# Mutating a minibinder against a gamma-crystallin B-like protein

The target was a gamma-crystallin B-like protein from Clupeocephala, possibly a single domain of it.

Target sequence: MEQVATNTSSPSGAQIIFYQEQNFKGDYYECSSDCPELNSHLSHCSSVRVKSGAWVLFERPNYLGDQYVITRGEYPNYHHWKGNNDSIRSCHMIPNFSGTFRIRIFDEPDFRGQMLECMQDVNQLLDVWPTGAIHSAQVQDGAWIFYELPDYQGRQYLLERGQYRRFGEWAAMEPTVGSLRRVHDI

Starting minibinder: MKISRAELREIFEQMSAEQLQSFGSSLGGFMLRLEAIEEAGGELTKEVLIQALLDKFVGENKEEVDEDDLSPNDARIAKLLLAHPEAFRKQ

Co-folded model of the target and the binder:
């Protein structure tokens, strides 16, 4: 039986469209799930439309390289997803979540040291976390984005429900975090 | 799901030292692990690279790891390695 209550889920789920040229021109590839190698479908990507859901775009194939979290909307060039170039080679669909968002952050690896639990966006982490560095994290509910700089600027790192015993586990090269926020796609 | 050290080792053995190093350098914090090995006087041979990668994904002296004990990033990459190892052997 086909699922007809689409307000909860649907077979086609979230949808994203990758366009070869800026401003949604040229060839395109429509995707509704994870894509570990975008080049097998499109030689390059210079603009993106997100029809629904939340997505993380990766600079390299196989979910590697710089990360850019985007939600419903139009991204006519790489500046709109805050990239440094238009190198996007893989993507991951972030599962929908509704409910109370919850993350615990730690100033030492392996969930040791000082702990702070966050349930809402923090645009200036130094206001509540004086070290400005996160060494491990436990995501209890929802998905979260760590940003290198305050006000959701700089490098981005997606954290999904699970355990991150050290900062390299969210693919960061350094533990600095200036802001963090929830992944909303409602 | 359990992720097997032996299965990952078989995949890494099919990669060249250059491929292993390139893959490893794209993982967060892995270069620090390699630097520590060199500071202790070790040489970065293919076997050393394989062991470092196995220790990262599975854990030192462990034969397997539960998927839920890996970070979501590591789990996603490990599952792709197991399902499509050829994707990591591109020249």

All structures here were modelled, and every effect on binding was predicted from those models rather than measured.

1. L70A/I77A was expected to be a much weaker binder than the starting design. The binder's Ile77, in helix 5, had rested against target Leu64, while loop residue Leu70 only grazed target Gln163. With both shortened to alanine, the model found no reliable placement for the binder. Lost hydrophobic contact with Leu64 is a plausible cause, though either mutation could also have disturbed the binder's fold. The starting sequence remained the working design.

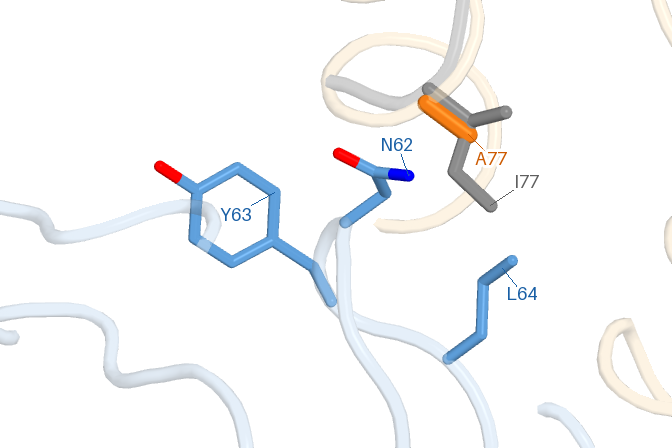
I77A is shown near target Asn62, Tyr63 and Leu64, with the old side chain in gray, the new one in orange and target residues in blue. The close-ups each come from a single predicted structure, whose polar contacts are dashed; the text goes by what most predictions agree on, which may be fewer bonds.

2. S22D/S26D was expected to be a stronger binder. The binder's Ser22, in helix 2, had scarcely reached target Arg60, and Ser26, in the following loop, had leaned on target Leu64. Both new aspartates formed salt bridges with Arg60, and Asp26 kept the Leu64 contact. Pairing this positive side chain with carboxylates probably explained the gain, although the share of each was unknown. Both mutations entered the working design.

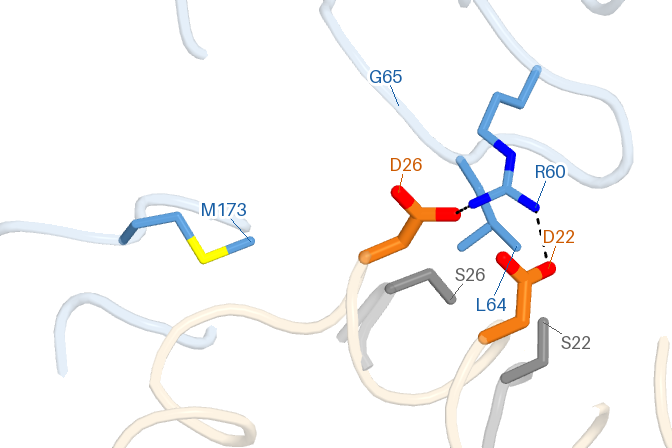
S22D and S26D are shown with target Arg60, Leu64, Gly65 and Met173.

3. With G28A/N73R, the variant was expected to bind about as well as the working design. In the binder's helix 5, Arg73 lay against target Trp170 and Ala171, which asparagine had only brushed. Loop residue 28 stayed at the fringe of target Gly168, Ala172 and Met173, and binder Asp22 gained a backbone hydrogen bond with target Arg60. The added contacts brought no net predicted benefit, and neither mutation was kept.

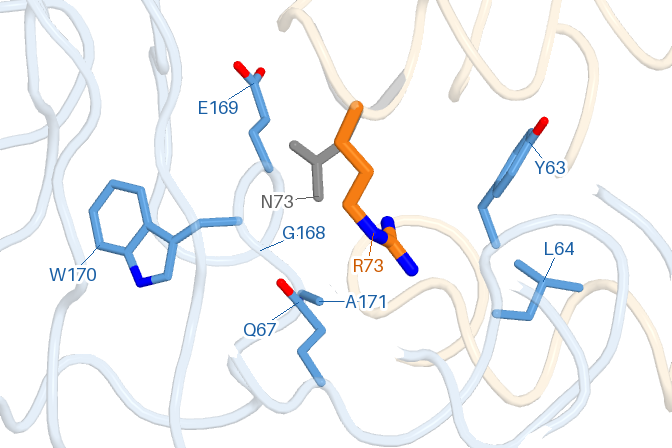
N73R is shown near target Glu169, Trp170 and Ala171.

4. L27W/N73R gave what was expected to be a stronger binder. Arg73 again met target Trp170 and Ala171. In the binder's loop, Trp27 made only glancing contact with target Leu64 and Met173, as leucine had, and also with Gly168. Binder Asp22 again gained its hydrogen bond with target Arg60, while Asp26 gave up close packing against Arg60 and hydrogen-bonded to the backbone of target Gly65. Comparison with variant 3 suggested that the partner mutation mattered, perhaps through the shape of the loop. This became the working design.

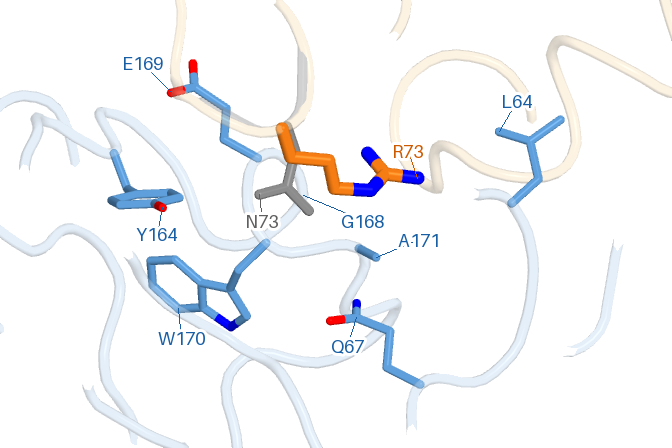
N73R is shown with target Tyr164, Glu169, Trp170 and Ala171.

5. A much weaker binder was expected from W27P/E35A. Pro27 settled against target Ala171, Ala172 and Met173, but binder Asp26 lost its salt bridge to target Arg60, and binder Arg73 left target Trp170. Binder Asp74 also moved away from the like charge of target Glu169. Position 35, in helix 3, had no lasting target contact as either residue. Proline may have redirected the loop, or losing Glu35 may have unsettled the binder internally. The variant was discarded.

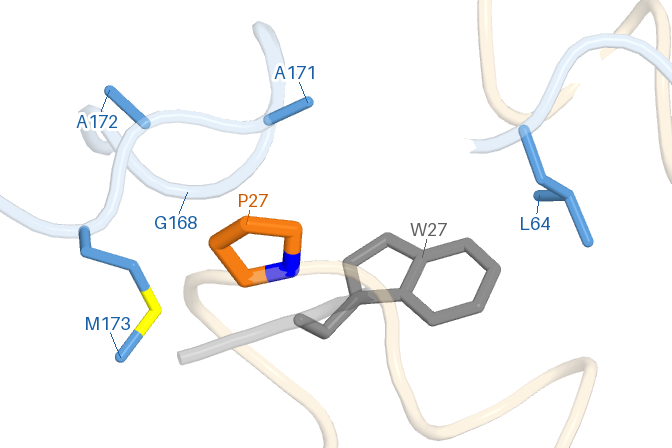
W27P is shown beside target Ala171, Ala172 and Met173.

6. D26N/A87V was also expected to be a much weaker binder. Asn26 still touched target Leu64 but lacked the salt bridge to Arg60 and the hydrogen bond to Gly65, and binder Asp22 lost its hydrogen bond with Arg60. In helix 6, Val87 preserved alanine's backbone hydrogen bond to target Asn62. Asparagine is nearly the size of aspartate but neutral, so the missing charge was the likelier cause, though valine's bulk could have contributed. The working design was unchanged.

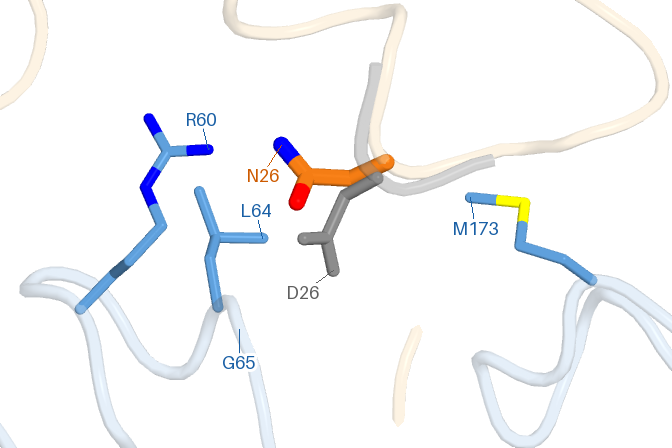
D26N is shown with target Arg60, Leu64 and Gly65.

7. R73M/F88K was expected to bind much more weakly. Met73 reached target Ala171 but not Trp170. In helix 6, Phe88 had lain against target Asn62, whereas Lys88 found no steady partner. Binder Ala87 lost its hydrogen bond to Asn62, and Ile77 left target Leu64, although Asp26 drew closer to target Arg60. Replacing an aromatic ring with a flexible, charged chain may have loosened this end of the interface. Neither mutation was retained.

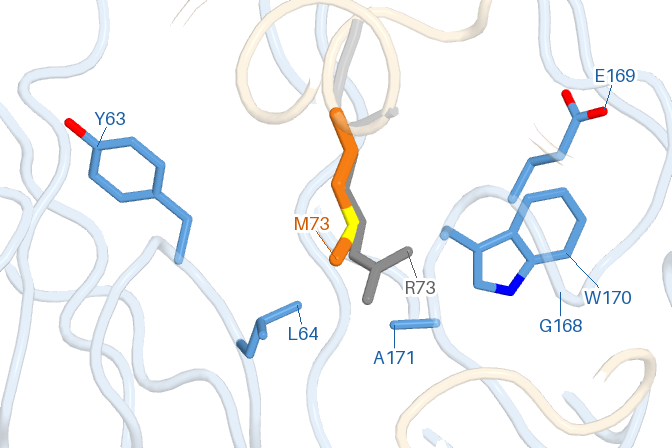
R73M is shown near target Trp170 and Ala171.

8. For D26W/D69Q, the expectation was a weaker binder. Trp26 spread across target Arg60, Leu64 and Gly65 but lost aspartate's salt bridge and hydrogen bond. Loop residue 69 gave up a marginal contact with target Arg165. The binder's Asp22 hydrogen bond to target Arg60 and its Ile77 contact with target Leu64 also disappeared. Alongside variant 6, this suggested that charge suited position 26 better than extra surface. The working design kept both aspartates.

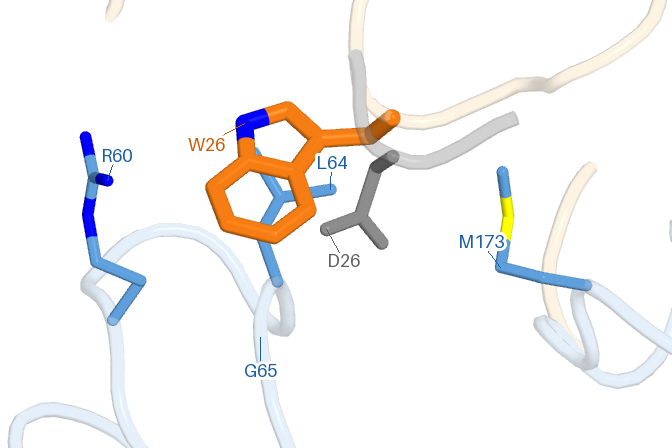
D26W is shown against target Arg60, Leu64 and Gly65.

9. F23T/S71K/R76E was expected to be a far weaker binder, and the model could not place it with confidence. In the working design, Phe23 of helix 2 covered target Leu64, and loop residue Ser71 sat against target Tyr164 and Glu169, hydrogen-bonding to the latter's backbone. Arg76, in helix 5, lay along target Tyr63 and His92 and paired with Glu160. Reversing that charge would plausibly create repulsion, but the other mutations also altered contact residues. All were dropped.

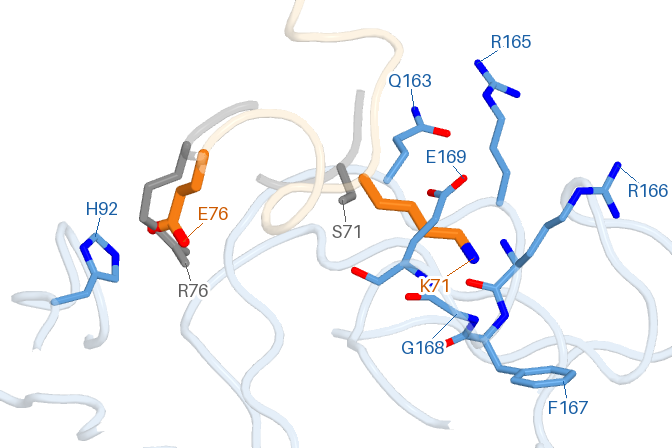
S71K and R76E, with the variant laid onto the earlier design's pose, are shown near target His92, Gln163 and Glu169.

10. R76I/I77N was likewise expected to be a much weaker binder, with no dependable pose. Ile76 could not supply arginine's salt bridge to target Glu160, and Asn77 put a polar amide where isoleucine had met target Leu64. With variants 1 and 9, this pointed to the importance of these helix 5 neighbors, though neither was changed alone. The working design stood.

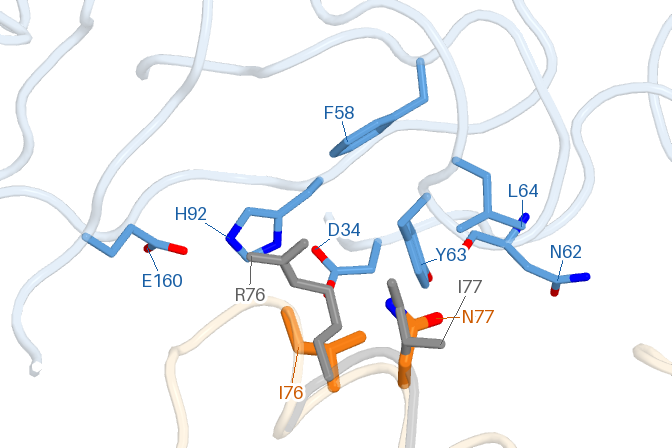
R76I and I77N are shown with target Tyr63, Leu64, His92 and Glu160.

11. W27P/M31S/K56Y was expected to be a stronger binder. Pro27 nestled against target Met173, which tryptophan had only skimmed. Ser31 in helix 3 lightly touched Met173, and Tyr56 in helix 4 grazed target Gly168 and Glu169; neither position had made steady contact before. The more telling changes were at unmutated binder residues: Gly29 formed a backbone-to-backbone hydrogen bond with target Gly168, and Leu32 met target Phe167 and Met173. The combination seemed to seat helix 3 on the target while sparing the Arg60 salt bridges. Given variant 5, proline's effect apparently depended on its companions. All three mutations were carried forward.

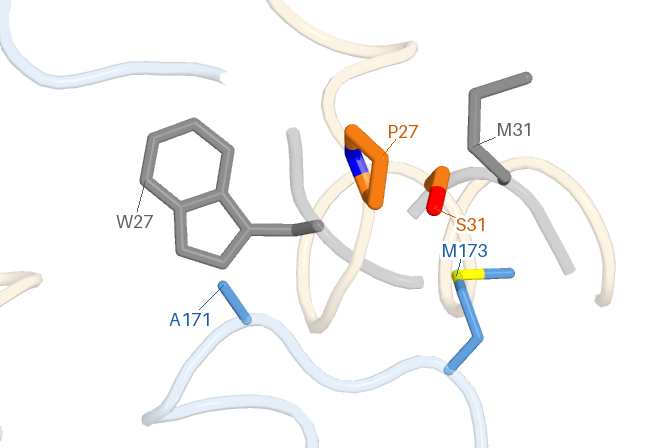
W27P and M31S are shown near target Ala171 and Met173, with the old binder laid onto the new pose.

12. G29F/P72G produced a variant expected to be a much weaker binder. Phe29 touched target Gly168 but lost the backbone hydrogen bond. Pro72, in helix 5, had fitted against target Glu160, Gly162 and Tyr164, whereas Gly72 offered only a backbone hydrogen bond to Tyr164. Binder Tyr56 and Ser71 gained backbone hydrogen bonds to target Arg165 and Gln163, respectively, but Ser71 lost its packing on target Glu169, and Ile77 left target Leu64. The new bonds apparently could not replace a snug fit, and the variant was set aside.

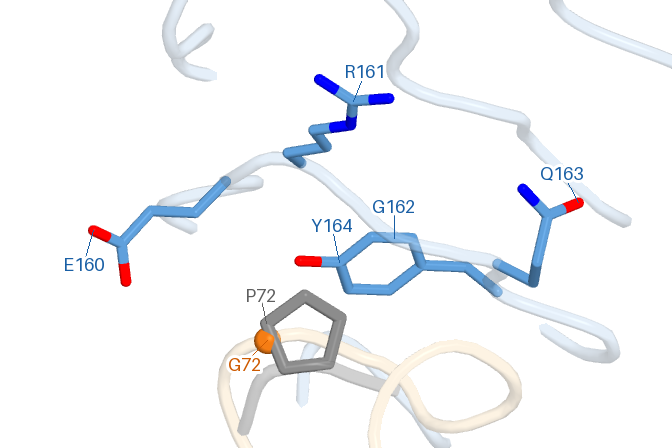
P72G is shown with target Glu160, Gly162 and Tyr164.

13. G29L/L32F/S71W was expected to be a far weaker binder, and no credible complex emerged. Each mutation enlarged a binder residue already close to the target: Gly29 at Gly168, Leu32 at Phe167 and Met173, and Ser71 at Tyr164 and Glu169. Crowding was a reasonable explanation, particularly where a hydrogen bond to the target's backbone required close approach. None was adopted.

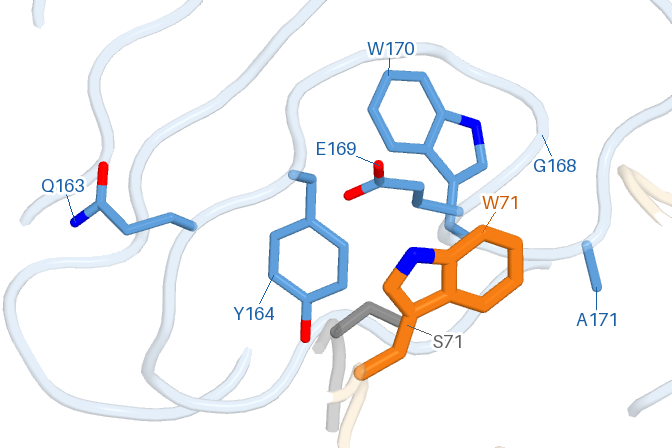
S71W is shown near target Tyr164 and Glu169.

14. From L32S/D74L/L80K, a much weaker binder was again expected. In helix 5, Leu74 removed a negative charge beside target Glu169 and made contact with it. However, Ser32 lost hold of target Phe167 and Met173, and Lys80 kept only Asn62 from leucine's patch of target Pro36, Asn62 and Tyr63. The binder's Asp26 salt bridge and Gly29 hydrogen bond vanished, although its Tyr56 and Ser71 gained bonds to the target's backbone. Lost hydrophobic packing probably outweighed any relief of repulsion, and the working design was retained.

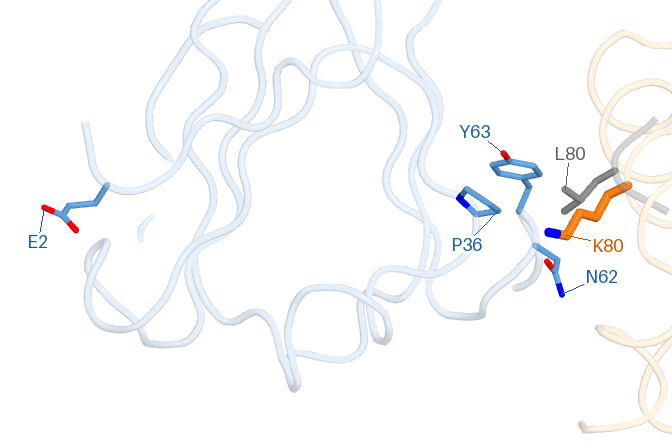
L80K is shown with target Pro36, Asn62 and Tyr63.

15. D22E/G28L was expected to bind much more weakly. Glu22 kept the backbone hydrogen bond with target Arg60 but not the salt bridge, despite its unchanged charge. Leu28 pressed against target Phe167, Ala172 and Met173, while binder Phe23, Pro27 and Gly29 lost their respective contacts with target Leu64, Met173 and Gly168. Since alanine had seemed tolerable at position 28 in an earlier background, the larger leucine may have wedged the loop away. The variant was not kept.

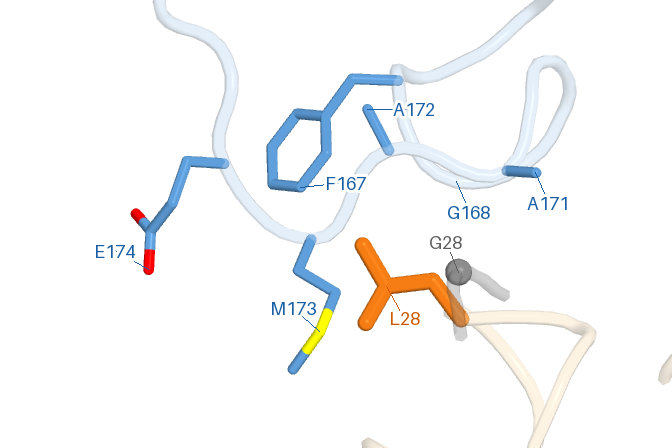
G28L is shown against target Phe167, Ala172 and Met173.

The best design was variant 11, which differed from the start by S22D/S26D/L27P/M31S/K56Y/N73R. It was expected to be a much stronger binder than the starting design, and its interface was modelled with confidence.

Final sequence: MKISRAELREIFEQMSAEQLQDFGSDPGGFSLRLEAIEEAGGELTKEVLIQALLDYFVGENKEEVDEDDLSPRDARIAKLLLAHPEAFRKQ

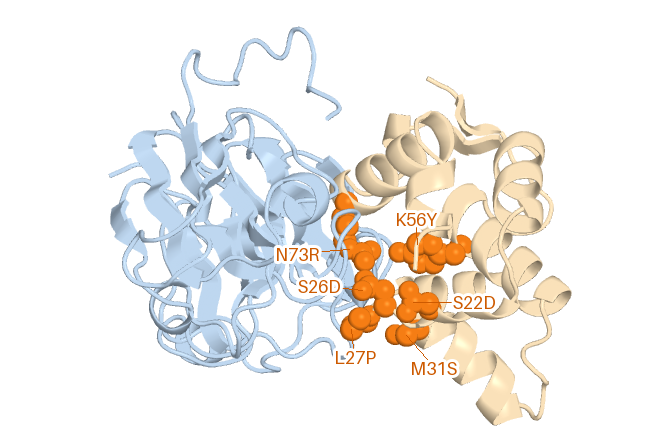
The final complex is shown with the target in pale blue, the binder in pale orange and the side chains that differ from the start as orange spheres.

For this target, the predictions favored aspartates at binder positions 22 and 26 to meet target Arg60, and Arg76 to meet target Glu160. They favored hydrophobic cover from binder Phe23 and Ile77 over target Leu64, Leu80 over Pro36 and Tyr63, Phe88 beside Asn62, and Leu32 against Phe167 and Met173. Compact binder residues suited the closest approaches: Gly28, Gly29, Ser71 and Pro72, along the target's Glu160 to Met173 stretch. Binder Pro27 and Arg73 were favored only in particular combinations. The predictions argued against removing the paired charges, making the hydrophobic contacts polar, or adding bulk at positions 28, 29 and 71. Because mutations always came in groups, these preferences remained inferences about each position.